# Side-chain swaps in a minibinder against a GntR family regulator

An asparagine in a loop, just ahead of a helix, stood out at this site, offering hydrogen bonds beside a leucine, a valine and a proline-rich stretch. It belonged to the target, a GntR family transcriptional regulator from a Planctomycetota bacterium.

Target sequence: MDPLTVDPRRPAPPSRQLVEGLLDRIASGVLGPGERLPSVRALAADVLVNPNTVGKAYRDLEALGVAAGRTGSGVYVTDDARERARELRGGETRDDLVRAWGAARAAGHRENDLLTLLGVEPAVASEGNER

Starting binder, a helical design of 94 residues: MLEEVEKYIEILEKLYEELKEAQKKDKAEEVYEVNMDFWILYQALVRIMKKNGLMENEELADRLFDLSDDMEDAMEEFLDKEEEEEEEEEEEEE

All structures and outcomes were a model's predictions about the interface, not measurements. Each step was made on, and compared with, the best design so far, called the parent sequence. Swaps always refer to binder residues.

## 1. Y8→S/V46→Q

Binder Y8, on helix 1, had no lasting contact with the target, while V46, on helix 2, rested against target L48. The pair ranked higher and became the parent sequence. S8 made no steady contact either, but Q46 lay against target L48 and V49 and hydrogen-bonded to the V49 backbone. Binder E76 also gained contact with target P13. Glutamine's reach to the loop backbone was the likelier cause, though neither swap was tested alone.

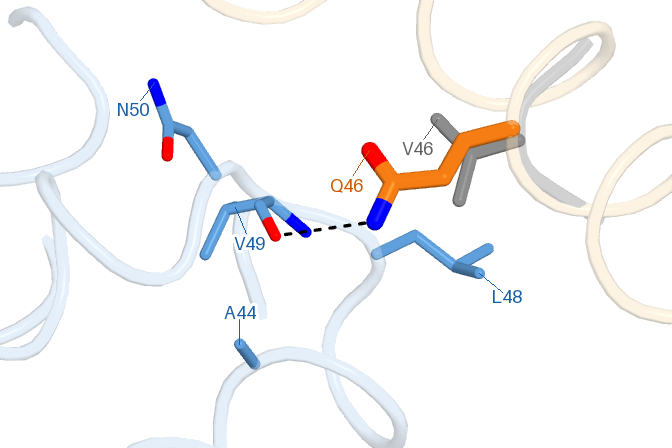
V46→Q near target A44, L48, V49 and N50, with the old side chain gray, the new one orange and target residues blue. Throughout, dashed lines are the polar contacts of just the one model drawn; a bond that most other predictions lack is treated as absent in the text.

## 2. M36→H

On helix 2, M36 leaned on target R9. Computed binding went down, so methionine stayed. H36 kept that contact and added a hydrogen bond to the backbone of target P8, which left the loss unexplained by the contacts.

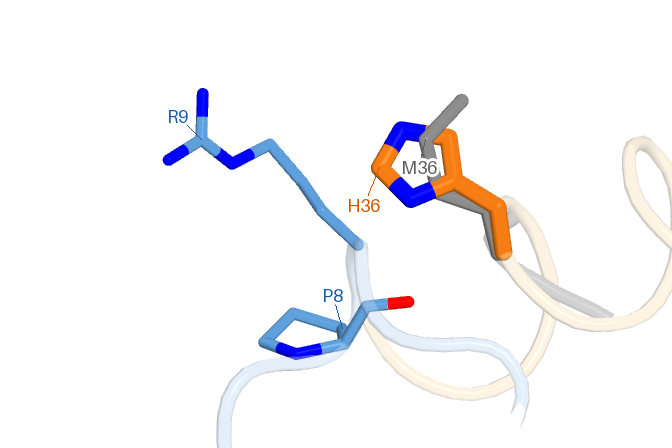
M36→H beside target P8 and R9.

## 3. E72→K

E72, on helix 3, sat against target P13, P14 and S15, hydrogen-bonding to both the side chain and backbone of S15. The predicted loss was large, and the swap was dropped. The variant could not be placed on the target with confidence. A carboxylate suits the start of a helix, where S15 lay and backbone NH groups need acceptors. Lysine, positive and a donor, probably could not fill that role.

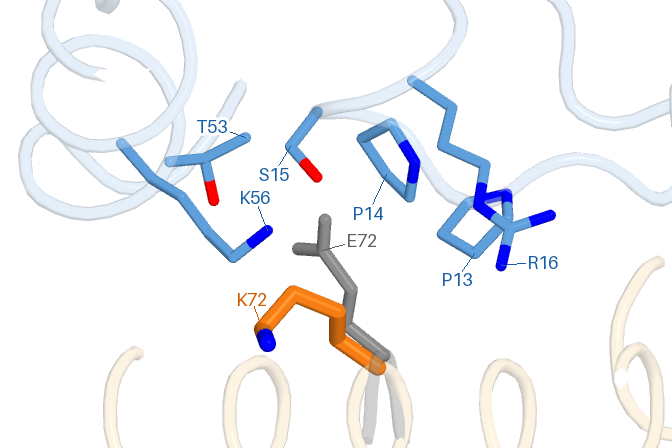
E72→K laid onto the parent sequence's pose, with target P13, P14, S15, R16, T53 and K56.

## 4. K50→W

Binder K50, on helix 2, donated a hydrogen bond to the backbone of target A45. The swap was predicted to be neutral and was not kept. W50 rested on A45 without that bond, while binder Q43 gained one to the backbone of target V47. Gains and losses may have cancelled.

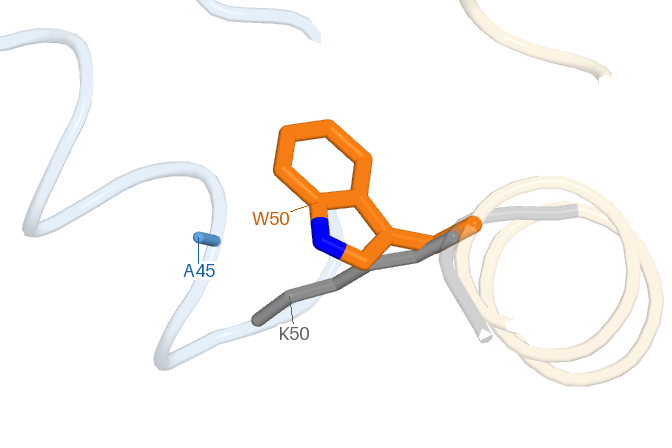
K50→W next to target A45.

## 5. M75→Y

M75, on helix 3, touched target P11. The modelled interaction got stronger, and tyrosine entered the parent sequence. Y75 lay against target P13 and hydrogen-bonded to the P11 backbone. Elsewhere, binder Y42 met target V49, binder L79 met P13, and binder Q43 bonded to the backbone of target V47. Tyrosine plausibly suited this loop by offering a ring for proline and a hydroxyl for the backbone.

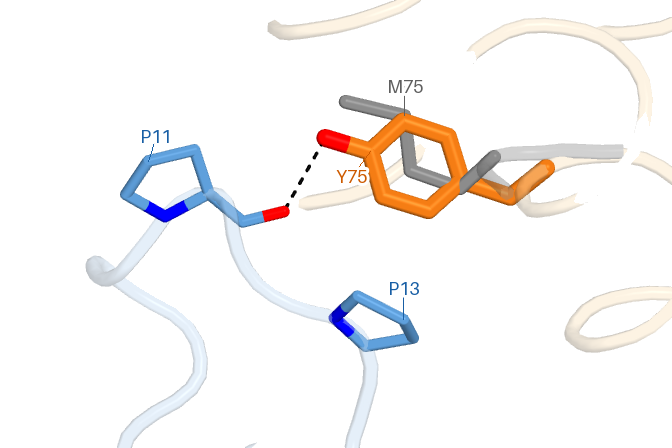
M75→Y with target P11 and P13.

## 6. I40→P/D69→T

I40, on helix 2, contacted target P8, and D69, on helix 3, hydrogen-bonded to target N50 and N52. This variant ranked far lower and was discarded. No reliable bound arrangement emerged. Proline may have distorted helix 2, or the shorter, uncharged threonine may have failed to engage the asparagines, but the effects could not be separated.

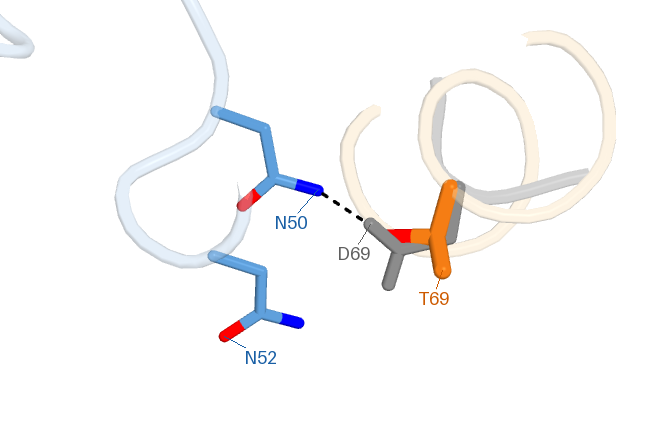
D69→T near target N50 and N52.

## 7. L79→V

L79, on helix 3, lay against target P13. Computed binding held about level, and leucine remained. V79 only grazed target P11 and R16, but binder S68 gained a hydrogen bond to target N50 and binder E83 a salt bridge with R16. These perhaps offset the lost packing.

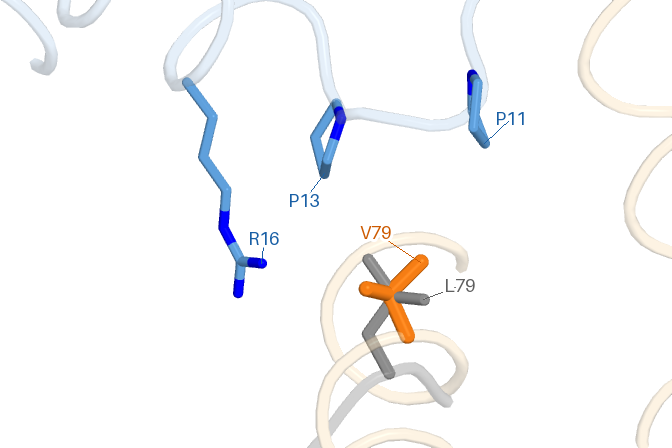
L79→V with target P11, P13 and R16.

## 8. K50→Q

Binder K50 still hydrogen-bonded to the backbone of target A45. Glutamine brought a predicted gain and was carried forward. Q50 kept the bond and also settled against A45. Lysine had supplied only the bond and tryptophan only the packing, so having both probably mattered.

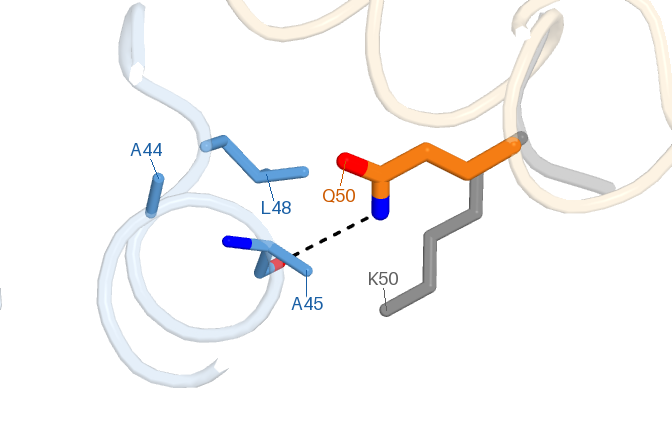
K50→Q beside target A44, A45 and L48.

## 9. Q43→F

From helix 2, Q43 hydrogen-bonded to the backbones of target V6 and V47 and touched P8 and L48. The modelled interaction got much weaker, and the swap was rejected. F43 contacted target V6, P8, L48 and V49 but could form neither bond. Binder Y42 lost its contact with V49 and its bond to the target N50 backbone, and binder Q46 lost its bond to the V49 backbone. The ring apparently unsettled a polar network that extra hydrophobic contact could not replace.

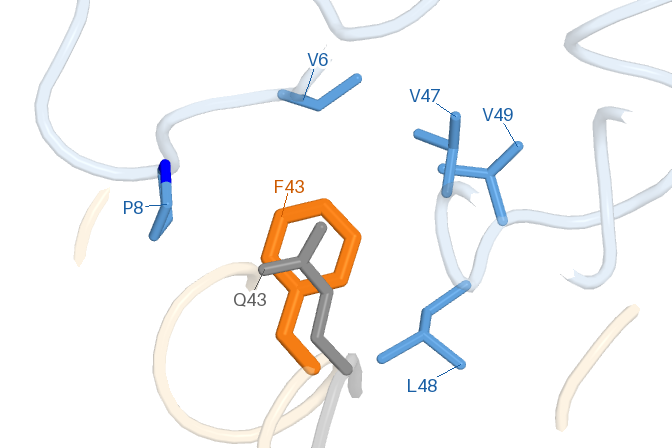
Q43→F among target V6, P8, V47, L48 and V49.

## 10. L67→I

L67, on helix 3, made no persistent contact with the target. The variant ranked about the same, leaving the parent sequence unchanged. I67 made none either, so a similar hydrophobic side chain presumably mattered little there.

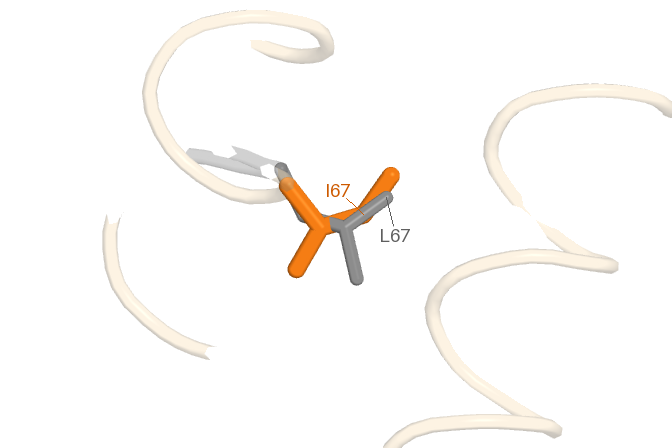
L67→I, with no target residue near enough to draw.

## 11. R47→Y/E76→K

Binder R47, on helix 2, rested on target L48, while E76, on helix 3, touched target P13 and formed a salt bridge with K56. Together the swaps were predicted to be neutral, and neither was retained. Y47 still met L48, and K76 still met P13 but exchanged the salt bridge for a hydrogen bond to target S15. Binder E72 lost its bond to target T53. The salt bridge seemed replaceable, at least in this pairing.

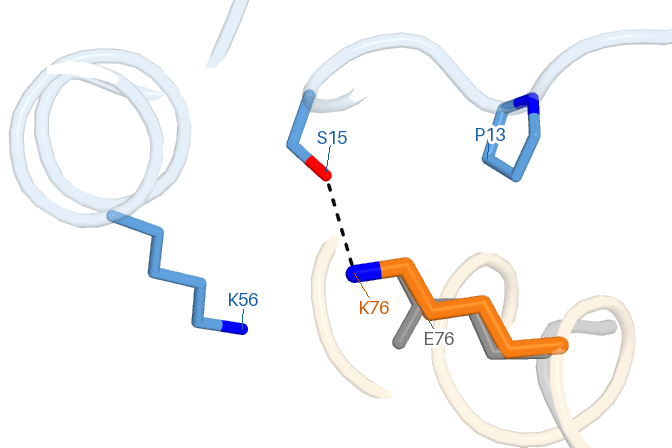
E76→K near target P13, S15 and K56.

## 12. Y42→F/Y75→V

Y42, on helix 2, touched target V49 and hydrogen-bonded to the N50 backbone. Binder Y75 covered target P11 and P13 and bonded to the P11 backbone. The combination was predicted to be deleterious and was set aside. F42 kept only the V49 contact, and V75 scarcely reached the prolines, although binder Y32 picked up P11. Losing the hydroxyl bonds, the ring over the prolines, or both could have been responsible.

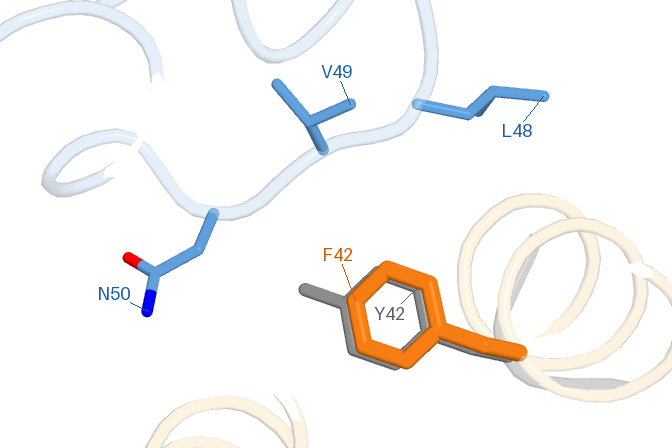
Y42→F with target L48, V49 and N50.

## 13. W39→L/Y42→F

W39, on helix 2, lay against target P8 and P14, and binder Y42 engaged target V49 and the N50 backbone. Computed binding hardly moved, and the parent sequence stood. L39 reached both prolines, while F42 again lacked the backbone bond. Binder Y32 and M36 gained contact with target P11 and P8, respectively, while binder Q46 and E72 lost packing against target V49 and P14. This hinted that Y75→V drove the loss in step 12, though Y42→F was never tested alone.

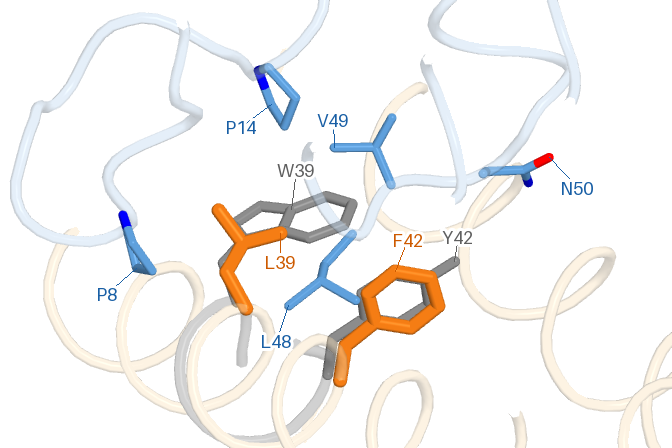
W39→L/Y42→F with target P8, P14, L48, V49 and N50.

## 14. M36→S/L67→I

Binder M36 touched target R9, and binder L67 had no regular target partner. The pair showed no clear predicted gain or loss and was not adopted. S36 traded R9 for a hydrogen bond to the target P8 backbone, and I67 stayed out of steady contact. Binder Y32 met target P11, while binder E72 lost target P14. Histidine had made the same backbone bond and ranked lower, so that bond alone seemed not to decide the outcome.

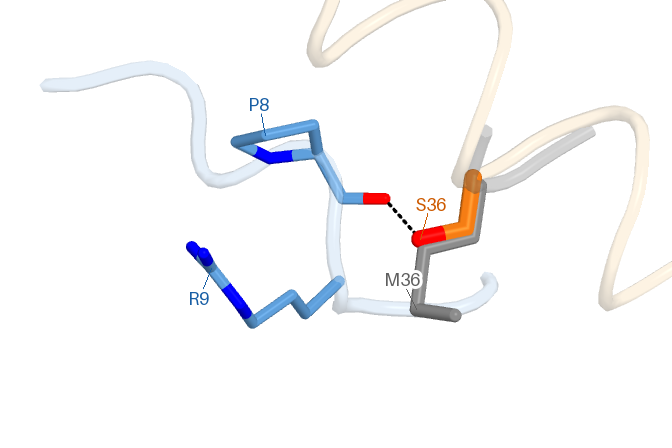
M36→S beside target P8 and R9.

## 15. M36→I/S68→H

Binder M36 lay against target R9, and S68, on helix 3, hydrogen-bonded to target N50. Computed binding went down sharply, and both swaps were dropped. I36 kept R9. H68 pressed against target V49, N50 and T53, bonding to the N50 backbone and to T53. Meanwhile, binder Y42 lost both V49 and the N50 backbone, and binder Q43 lost its bond to target V47. The larger histidine may have displaced its neighbours, but a contribution from I36 could not be excluded.

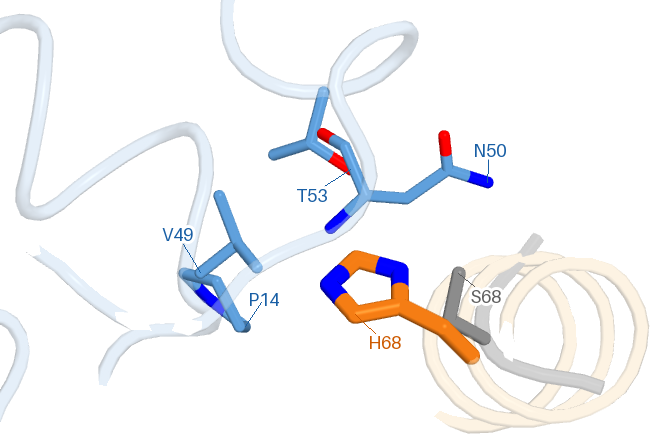
S68→H among target P14, V49, N50 and T53.

## 16. I40→M

Binder I40 rested on target P8. The modelled interaction was essentially unchanged, so isoleucine stayed. M40 made the same contact, suggesting that either hydrophobic side chain could cover this proline.

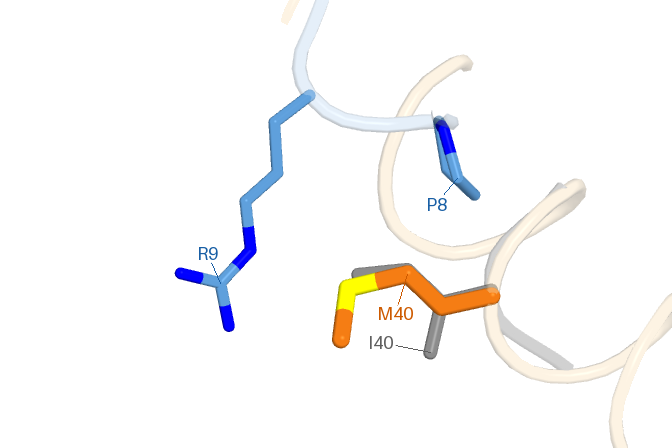
I40→M near target P8 and R9.

## The resulting design

The best design came from step 8, carried Y8→S/V46→Q/K50→Q/M75→Y, and ranked far higher than the start, with a confidently predicted interface.

Final sequence: MLEEVEKSIEILEKLYEELKEAQKKDKAEEVYEVNMDFWILYQALQRIMQKNGLMENEELADRLFDLSDDMEDAYEEFLDKEEEEEEEEEEEEE

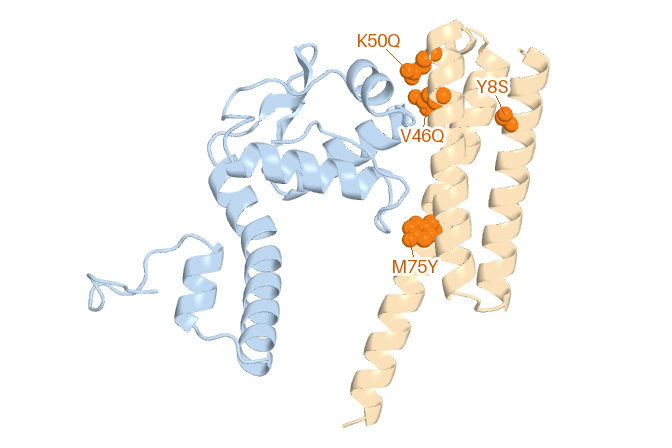
The whole final complex, with the target pale blue, the binder pale orange and side chains that differ from the start as orange spheres.

## What the predictions favored

On binder helix 2, the predictions favored glutamines at 43, 46 and 50, whose amides bonded to the target backbone at V6, A45, V47 and V49 while packing against nearby nonpolar residues. The evidence for Q46 came from a paired swap. Hydrophobic side chains at binder positions 39 and 40 covered target P8 and P14, with some latitude in shape.

On helix 3, they favored glutamate at 72 for target S15 and T53, and tyrosine at 75 for target P11 and P13. Small, polar S68 and acidic D69 served the target's asparagines and seemed worth keeping, although each was changed only in a pair. Binder positions 47, 67, 76 and 79 tolerated the swaps tried.

The changes to avoid were a positive charge at binder position 72, a nonpolar ring at 43, histidine at 36, and the pairs I40→P/D69→T, M36→I/S68→H and Y42→F/Y75→V. Overall, the predictions favored added packing when it came with hydrogen bonds to the target's backbone and left the existing ones intact.